Changing a nanobody against TFB5, one residue at a time

The surface this binder covers is made of a strand, the loop that follows it, and the side of a neighboring helix, where hydrophobic side chains lie among polar and charged ones. It belongs to TFB5, a subunit of the general transcription and DNA repair factor IIH, here from Microstromatales incertae sedis. The binder is a nanobody of 126 residues. All structures and binding effects described here are computed predictions, and none is a measurement.

Target sequence: MRAIRSTLLTCDAALKQLLLSLEESRPNNARFVIEDLDETHLLVDSSMVDEIRSLLQEELDKNSWSLQEGA

Starting design: QVQLVESGGGSVQAGGSLRLSCAASGNIFSIYRLGWFRQAPGKEREGVAALITSSGTTYYADSVKGRFTVSLDNAKNTVYLQMNSLKPEDTALYYCAAALFLLDGEPLKEETYDYWGQGTQVTVSA

Backbone model:
Amino acid sequence: MRAIRSTLLTCDAALKQLLLSLEESRPNNARFVIEDLDETHLLVDSSMVDEIRSLLQEELDKNSWSLQEGA
Amino acid sequence: QVQLVESGGGSVQAGGSLRLSCAASGNIFSIYRLGWFRQAPGKEREGVAALITSSGTTYYADSVKGRFTVSLDNAKNTVYLQMNSLKPEDTALYYCAAALFLLDGEPLKEETYDYWGQGTQVTVSA
């Protein structure tokens, strides 16, 4: 069994909380956070980076309140 | 949703200076990283400089270190690229780009940028 490849993702704290919220609604086999490191850092599955980008872009596009400082 | 518009390109003699501007508009409050890229004819597009919007931390390609400076004017939502000691090999179409996050070790990798401008031409004559 090989370890999951991981990538350090750094962003502002509000965007990180949005990412965590989006992950919480996904099935276990579609989750992408390996470790929550601190307020602005996540360790994520390297194979999921493109999906993370798509999820964020889609969510930010649909939400007109979206961005009281990234919340 | 995010629009990026470059300006300030033009022709200059070798050794000269030029300042590029990139005005950002739209849903800009989610942008974590702003960058400059360039593409010379017949070559692949390469990263030149990047800036983290919250901290002001900057990154540069080795080929431009000490000559180019990236900076941000938050009040105008405009990122600048000050280009000094220009050389003919700096001739390229220069692009502004924006990203939602930073991936480990890749501030200048174009695949990590989410939004792109149309480009502004810089020509440096010998």
């Amino acid at each position: 069994m090989r370890a999951i490849r991981s990538t350090l993702l750094t962003c502002d704290a509000a965007l990180k909380q949005l990412l965590l919220s989006l992950e919480e609604s996904r099935p276990n086999n579609a989750r992408f956070v390996i470790e929550d490191l601190d307020e602005t850092h996540l360790l994520v599955d390297s194979s999921m980076v493109d999906e993370i980008r798509s999820l964020l872009q889609e969510e930010l596009d649909k939400n007109s309140w979206s961005l009281q400082e990234g919340a | 949703q995010v629009q990026l518009v470059e300006s300030g390109g033009g022709s200059v003699q070798a050794g000269g200076s030029l300042r590029l501007s990139c005005a950002a508009s739209g849903n800009i409050f989610s942008i974590y990283r702003l960058g400059w890229f360039r593409q010379a004819p017949g070559k692949e597009r390469e990263g030149v400089a990047a800036l983290i919007t919250s901290s002001g931390t900057t990154y540069y390609a080795d080929s431009v270190k000490g000559r180019f400076t990236v900076s941000l004017d938050n009040a105008k939502n405009t990122v600048y690229l000050q280009m000094n000691s220009l050389k003919p090999e700096d001739t390229a179409l220069y692009y502004c780009a924006a990203a939602l996050f930073l991936l480990d070790g890749e501030p200048l990798k174009e695949e990590t940028y989410d939004y792109w401008g149309q480009g502004t031409q810089v020509t440096v004559s010998a």

Residues are numbered sequentially along each chain, without an antibody numbering scheme. At the start, the binder's CDR3 loop runs along target residues T7 to T10 and reaches V49, R53, L56 and L60 on the helix. CDR1 meets target T10, C11 and L60, and the binder's first residue, Q1, meets target D61. Each mutant is made from the working design, meaning the best one so far, and is compared with it.

1. T112N replaces a CDR3 threonine that only grazes target R53. What is the predicted consequence for binding? Result: Decline. The mutant has no reliable modelled pose, so its contacts cannot be described. Both side chains are small and polar, but threonine branches close to the backbone and may help shape this part of the loop. The working design keeps T112.

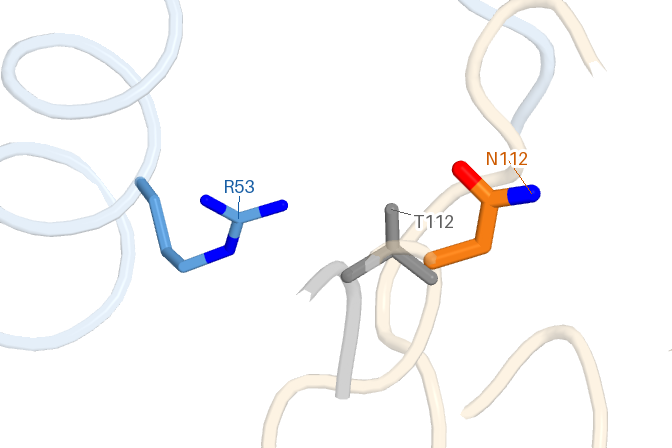
T112N beside target R53, with the old side chain in gray, the new one in orange and the target in blue. In every panel, a dashed line is a polar contact in that particular model; the text follows the consensus of the predictions, so the two can differ.

2. D104I changes a CDR3 aspartate that rests against target T7 and L8 and forms a backbone-to-backbone hydrogen bond with L8. Should this mutant bind worse than the working design? Result: Yes, it is predicted to bind far worse. No trustworthy pose emerges. Isoleucine could in principle make the same backbone bond, which points to the side chain as the problem. A strand edge offers polar groups that a small hydrogen-bonding side chain can meet and a bulky hydrocarbon cannot, and that may be the difference. D104 stays.

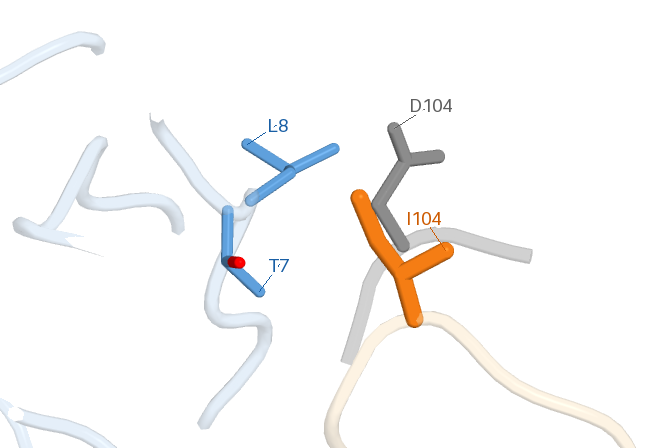
D104I with target T7 and L8.

3. F101I alters the CDR3 phenylalanine that lies against target L9 on the strand and L56 on the helix. If it is introduced, is binding predicted to drop? Result: Yes, it is predicted to drop. The mutant cannot be placed on the target with confidence. Isoleucine is hydrophobic too, so the likely issue is size and shape: a broad, flat ring can span the space between strand and helix better than a shorter, branched chain. F101 stays.

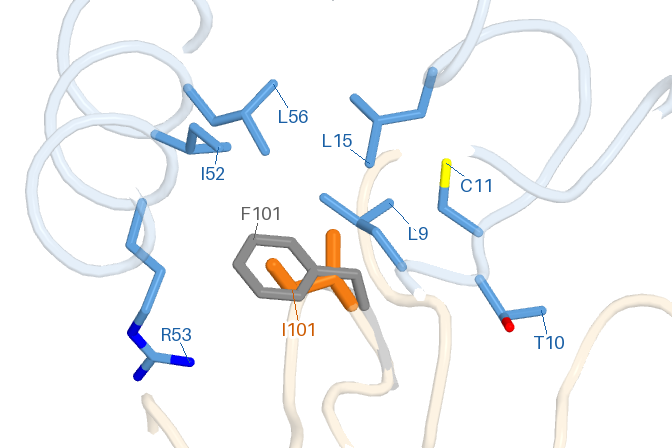
F101I among target L9, T10, C11, L15, I52, R53 and L56.

4. R33V swaps a long, charged CDR1 residue, which has no lasting contact with the target, for a small hydrophobic one. Does it reduce the predicted affinity? Result: No, it raises it. V33 does not engage the target either, but the interface shifts. Binder F101 now reaches target I52, binder L102 leans on T10, and binder E111 gains a hydrogen bond to R53 involving the backbone. Some close contacts disappear, those of binder Q1 with D61, L103 with L9 and the packing of D104 against L8. The effect seems indirect, perhaps because removing the arginine lets CDR3 settle differently. R33V enters the working design.

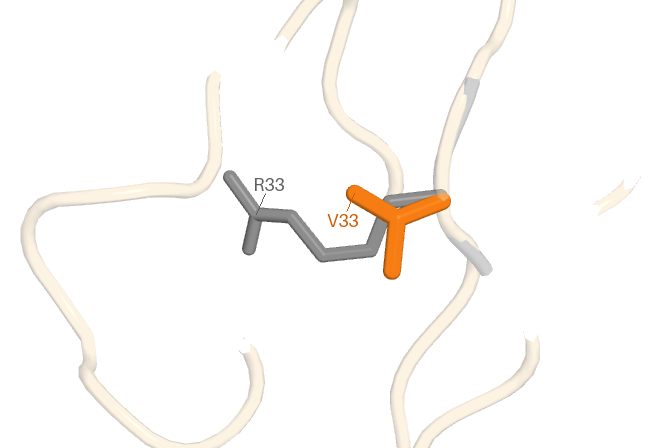
R33V, with no target residue near enough to be drawn.

5. F29S removes an aromatic ring from CDR1, at a position with no consistent target contact. Should we worry that this might wreck binding? Result: No, predicted binding is about the same. S29 also stays clear of the target. A large hydrophobic residue in a binding loop can look important, yet this one appears to contribute little. With nothing gained, the working design keeps F29.

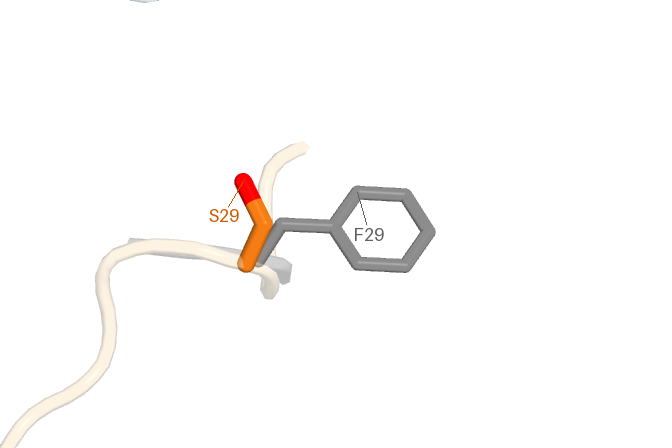
F29S, with no target residue within drawing range.

6. N27R changes a CDR1 asparagine that, in the working design, hydrogen bonds to target D61 and to the backbone of L60. If we make it, do we lose affinity? Result: No, the predicted affinity is roughly kept. R27 lies against L60 and forms a salt bridge with D61 in place of the old hydrogen bonds. Elsewhere, binder L102 loses its packing with target T10, and binder Y115 loses a hydrogen bond to Q57. The new charge pair may simply offset these losses in this pose. N27 is retained.

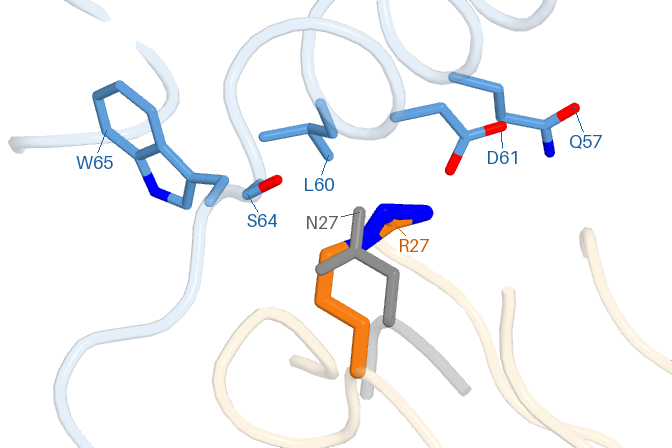
N27R near target Q57, L60, D61, S64 and W65.

7. L102T shortens a CDR3 leucine that both sits against target T10 and pairs with it through a backbone hydrogen bond. What verdict describes the predicted effect on binding? Result: None. T102 keeps the backbone bond and gives up the side-chain contact. This suggests that leucine's packing is dispensable and that a compact, uncharged residue well suited to strands can serve here. The change is not carried forward.

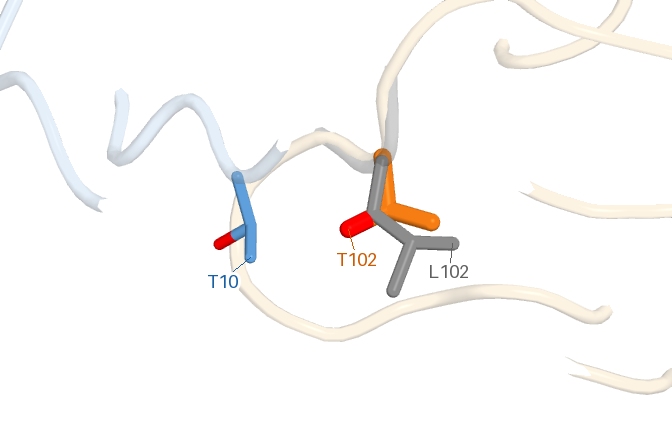
L102T next to target T10.

8. D114E lengthens, by one carbon, a CDR3 aspartate that presses against target R53 and forms a salt bridge with it. In deciding which design to keep, should we expect this one to bind worse? Result: No, it is predicted to bind better. E114 still lies against R53, although the salt bridge is gone, so the contacts do not account for the gain. The longer side chain may fit more comfortably while keeping a negative charge near the arginine. D114E joins R33V in the working design.

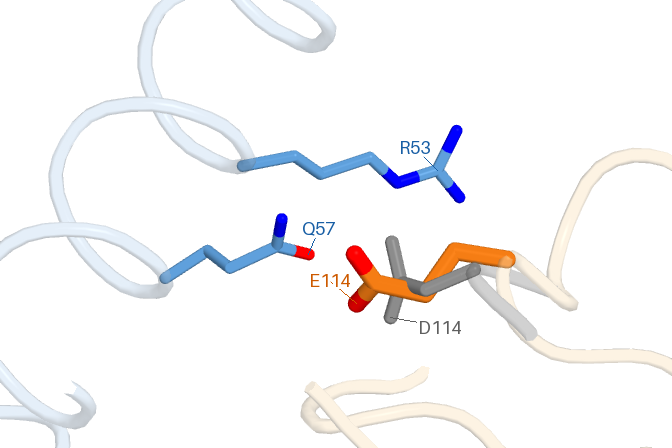
D114E with target R53 and Q57.

9. F29S is now made on the design carrying D114E, where binder F29 still has no stable contact with the target. Is binding predicted to drop in this setting? Result: No, it is predicted to stay about level. The serine makes no lasting contact either. Agreement across two backgrounds strengthens the inference that the ring is not needed at the interface. The working design is unchanged.

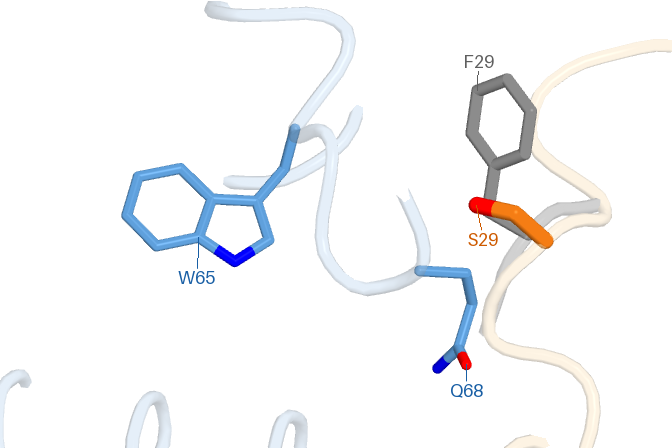
F29S with target W65 and Q68.

10. E111L puts a hydrophobic residue in place of a CDR3 glutamate whose link to target R53 is a backbone hydrogen bond. Does it reduce the expected affinity? Result: No, it leaves it much as it is. L111 makes the same bond. An acidic residue near an arginine might suggest a charge interaction, but the link appears to depend on the main chain, which leucine supplies equally well. E111 remains.

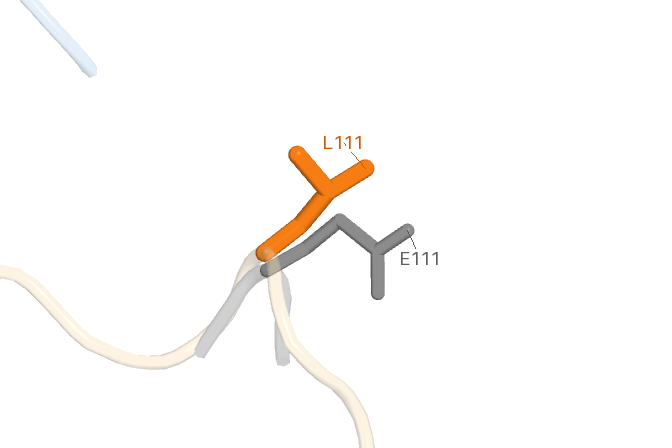
E111L, with no target residue close enough to appear.

11. P107T replaces a CDR3 proline that has no regular contact with the target. Is there reason to fear for binding? Result: No, the change is predicted to enhance it. T107 stays off the target too, and the new contact is in CDR1, where binder N27 now nestles against target L60. Proline restricts the backbone and has no amide hydrogen, so replacing it may let the loop adopt a more suitable shape, though the contacts do not establish this. P107T is added to the working design.

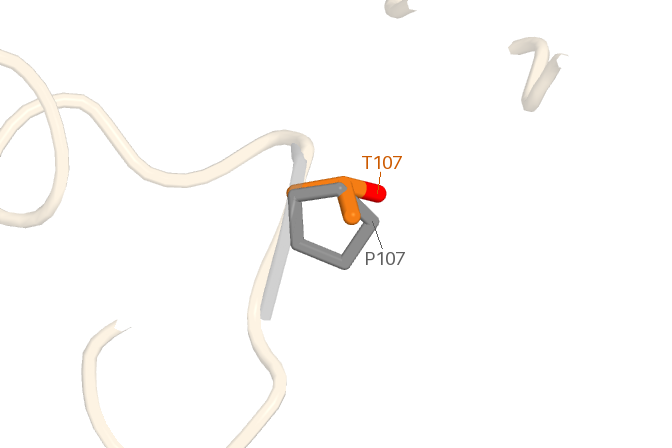
P107T, with no target residue near enough to be shown.

12. E111L is made on the design that includes P107T, where binder E111 still has its backbone hydrogen bond to target R53. Do we lose affinity here? Result: No, predicted affinity is about the same. L111 preserves the bond, and binder N27 loses its packing against target L60 at no evident cost. Again the side chain at 111 seems to matter little. The change is set aside.

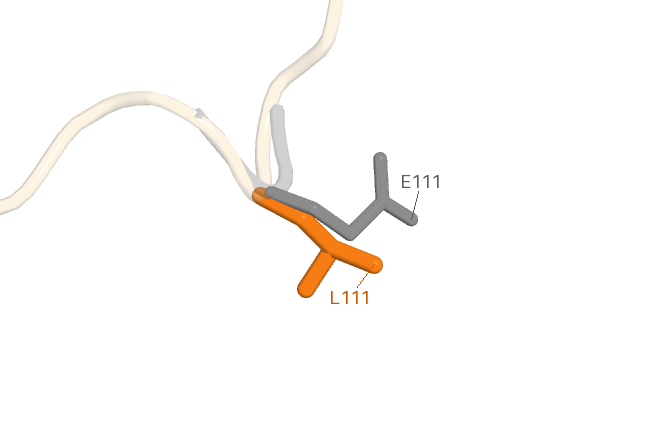
E111L in the P107T background, with no target residue within drawing range.

13. Y32P changes the CDR1 tyrosine that covers target T10 and C11, where the strand turns into a loop. What is predicted for binding? Result: Decline, and a large one. P32 touches C11 but no longer T10. Binder N27 loses both its hydrogen bond and its packing with target L60, and binder D104 loses a hydrogen bond to the backbone of L8, while binder L103 regains contact with L9. Proline removes the ring and constrains the backbone at once, and either could explain a disturbance this widespread. Y32 stays.

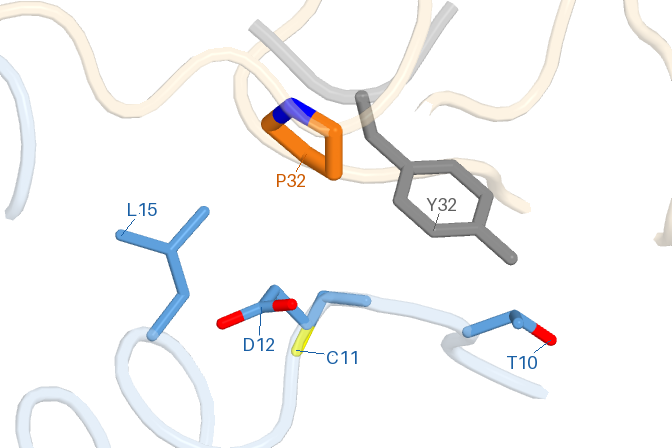
Y32P with target T10, C11, D12 and L15.

14. Y113L replaces a CDR3 tyrosine that merely brushes target R53. Should this mutant bind worse than the working design? Result: Yes, it is predicted to bind worse. L113 has no persistent target contact, and binder L102 no longer lies against target T10. Since the tyrosine's own contact is so light, its ring may serve mainly to support the fold of CDR3. The working design keeps Y113.

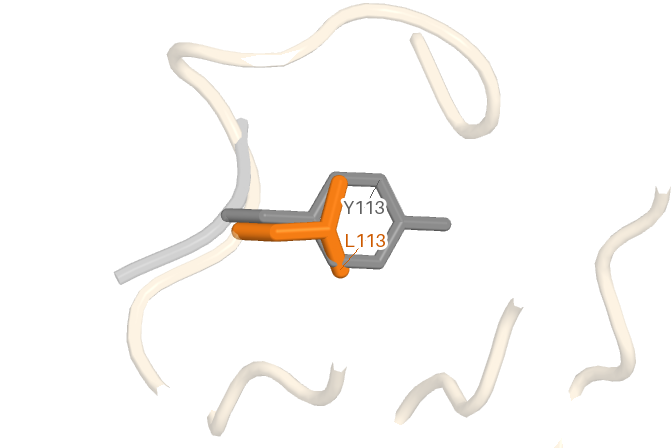
Y113L, with no target residue close enough to be drawn.

15. L102K puts a lysine at the CDR3 position that rests on target T10 and shares a backbone hydrogen bond with it. With this change, is binding predicted to drop? Result: Yes, it is predicted to drop sharply. K102 keeps both interactions with T10, while neighboring L103 trades its contact with target T7 for one with L9. That small shift hardly explains so large a loss. Because threonine is tolerated here, polarity alone is an unlikely cause, and the lysine's positive charge or length is the better suspect. L102 stays.

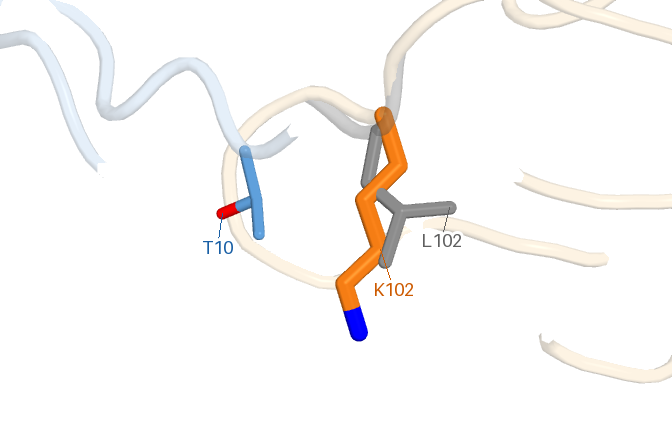
L102K next to target T10.

16. N27R is made on a working design that has acquired D114E and P107T since mutant 6. Binder N27 now lies against target L60 and hydrogen bonds to its backbone. Does the change reduce the predicted affinity? Result: Yes, it reduces it greatly. R27 leaves L60, forms no salt bridge with D61 and only skims S64, while binder F101 gains a contact with target V49. A plausible reading is that arginine is tolerable when it finds D61 to compensate for the asparagine's lost contacts, and costly when it does not. A change that is neutral in one background need not be neutral in another. N27 stays.

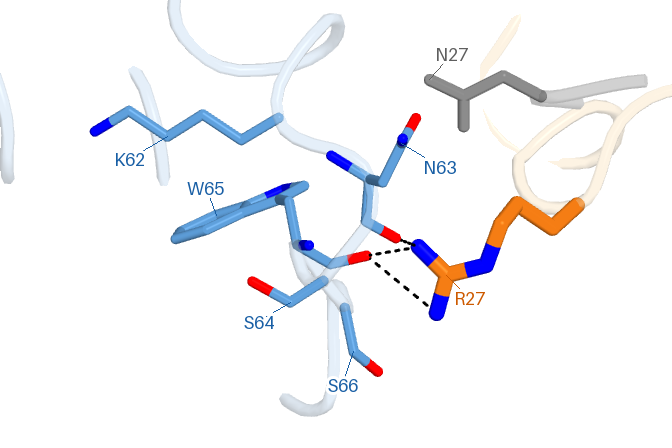
N27R, with the old binder laid onto the new pose, near target K62, N63, S64, W65 and S66.

The best design overall carries R33V, P107T and D114E. It is predicted to bind far better than the starting design, and its interface is modelled with confidence.

Final design: QVQLVESGGGSVQAGGSLRLSCAASGNIFSIYVLGWFRQAPGKEREGVAALITSSGTTYYADSVKGRFTVSLDNAKNTVYLQMNSLKPEDTALYYCAAALFLLDGETLKEETYEYWGQGTQVTVSA

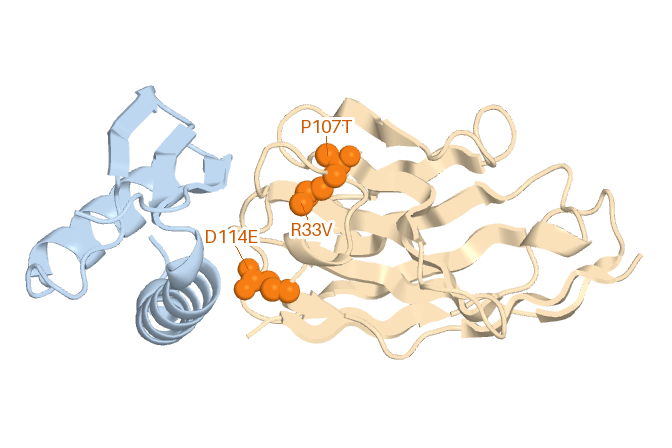
The whole final complex, with the target in pale blue, the binder in pale orange and the side chains that differ from the start as orange spheres.

What does this target want from a binder? The predictions favor a CDR3 that pairs with the target strand, backbone to backbone, through binder positions 102 and 104 opposite T10 and L8. Position 102 accepts uncharged leucine or threonine. Position 104 favors the small, polar aspartate, which also hydrogen bonds to the backbone of L8. Between strand and helix, the predictions favor the aromatic ring of binder F101, against target L9, I52, R53 and L56. Binder L100 and L103, both untested, extend this hydrophobic cover over L56, T7 and V49.

Around target R53, the models favor glutamate over aspartate at binder position 114, even without a salt bridge, along with threonine at 112 and tyrosine at 113. Binder residues 111 and 112 link to R53 through backbone hydrogen bonds, and binder Y115 meets Q57. In CDR1, the favored residues are tyrosine at 32, over target T10 and C11, and asparagine at 27, against L60. Away from direct contact, valine at 33 and threonine at 107 are predicted to help, probably through loop shape, while positions 29 and 111 tolerate the changes tried.

The predictions argue most strongly against isoleucine at 104, lysine at 102, proline at 32 and, in the final background, arginine at 27. They also disfavor trading the rings at 101 and 113 for smaller aliphatic side chains, or placing asparagine at 112.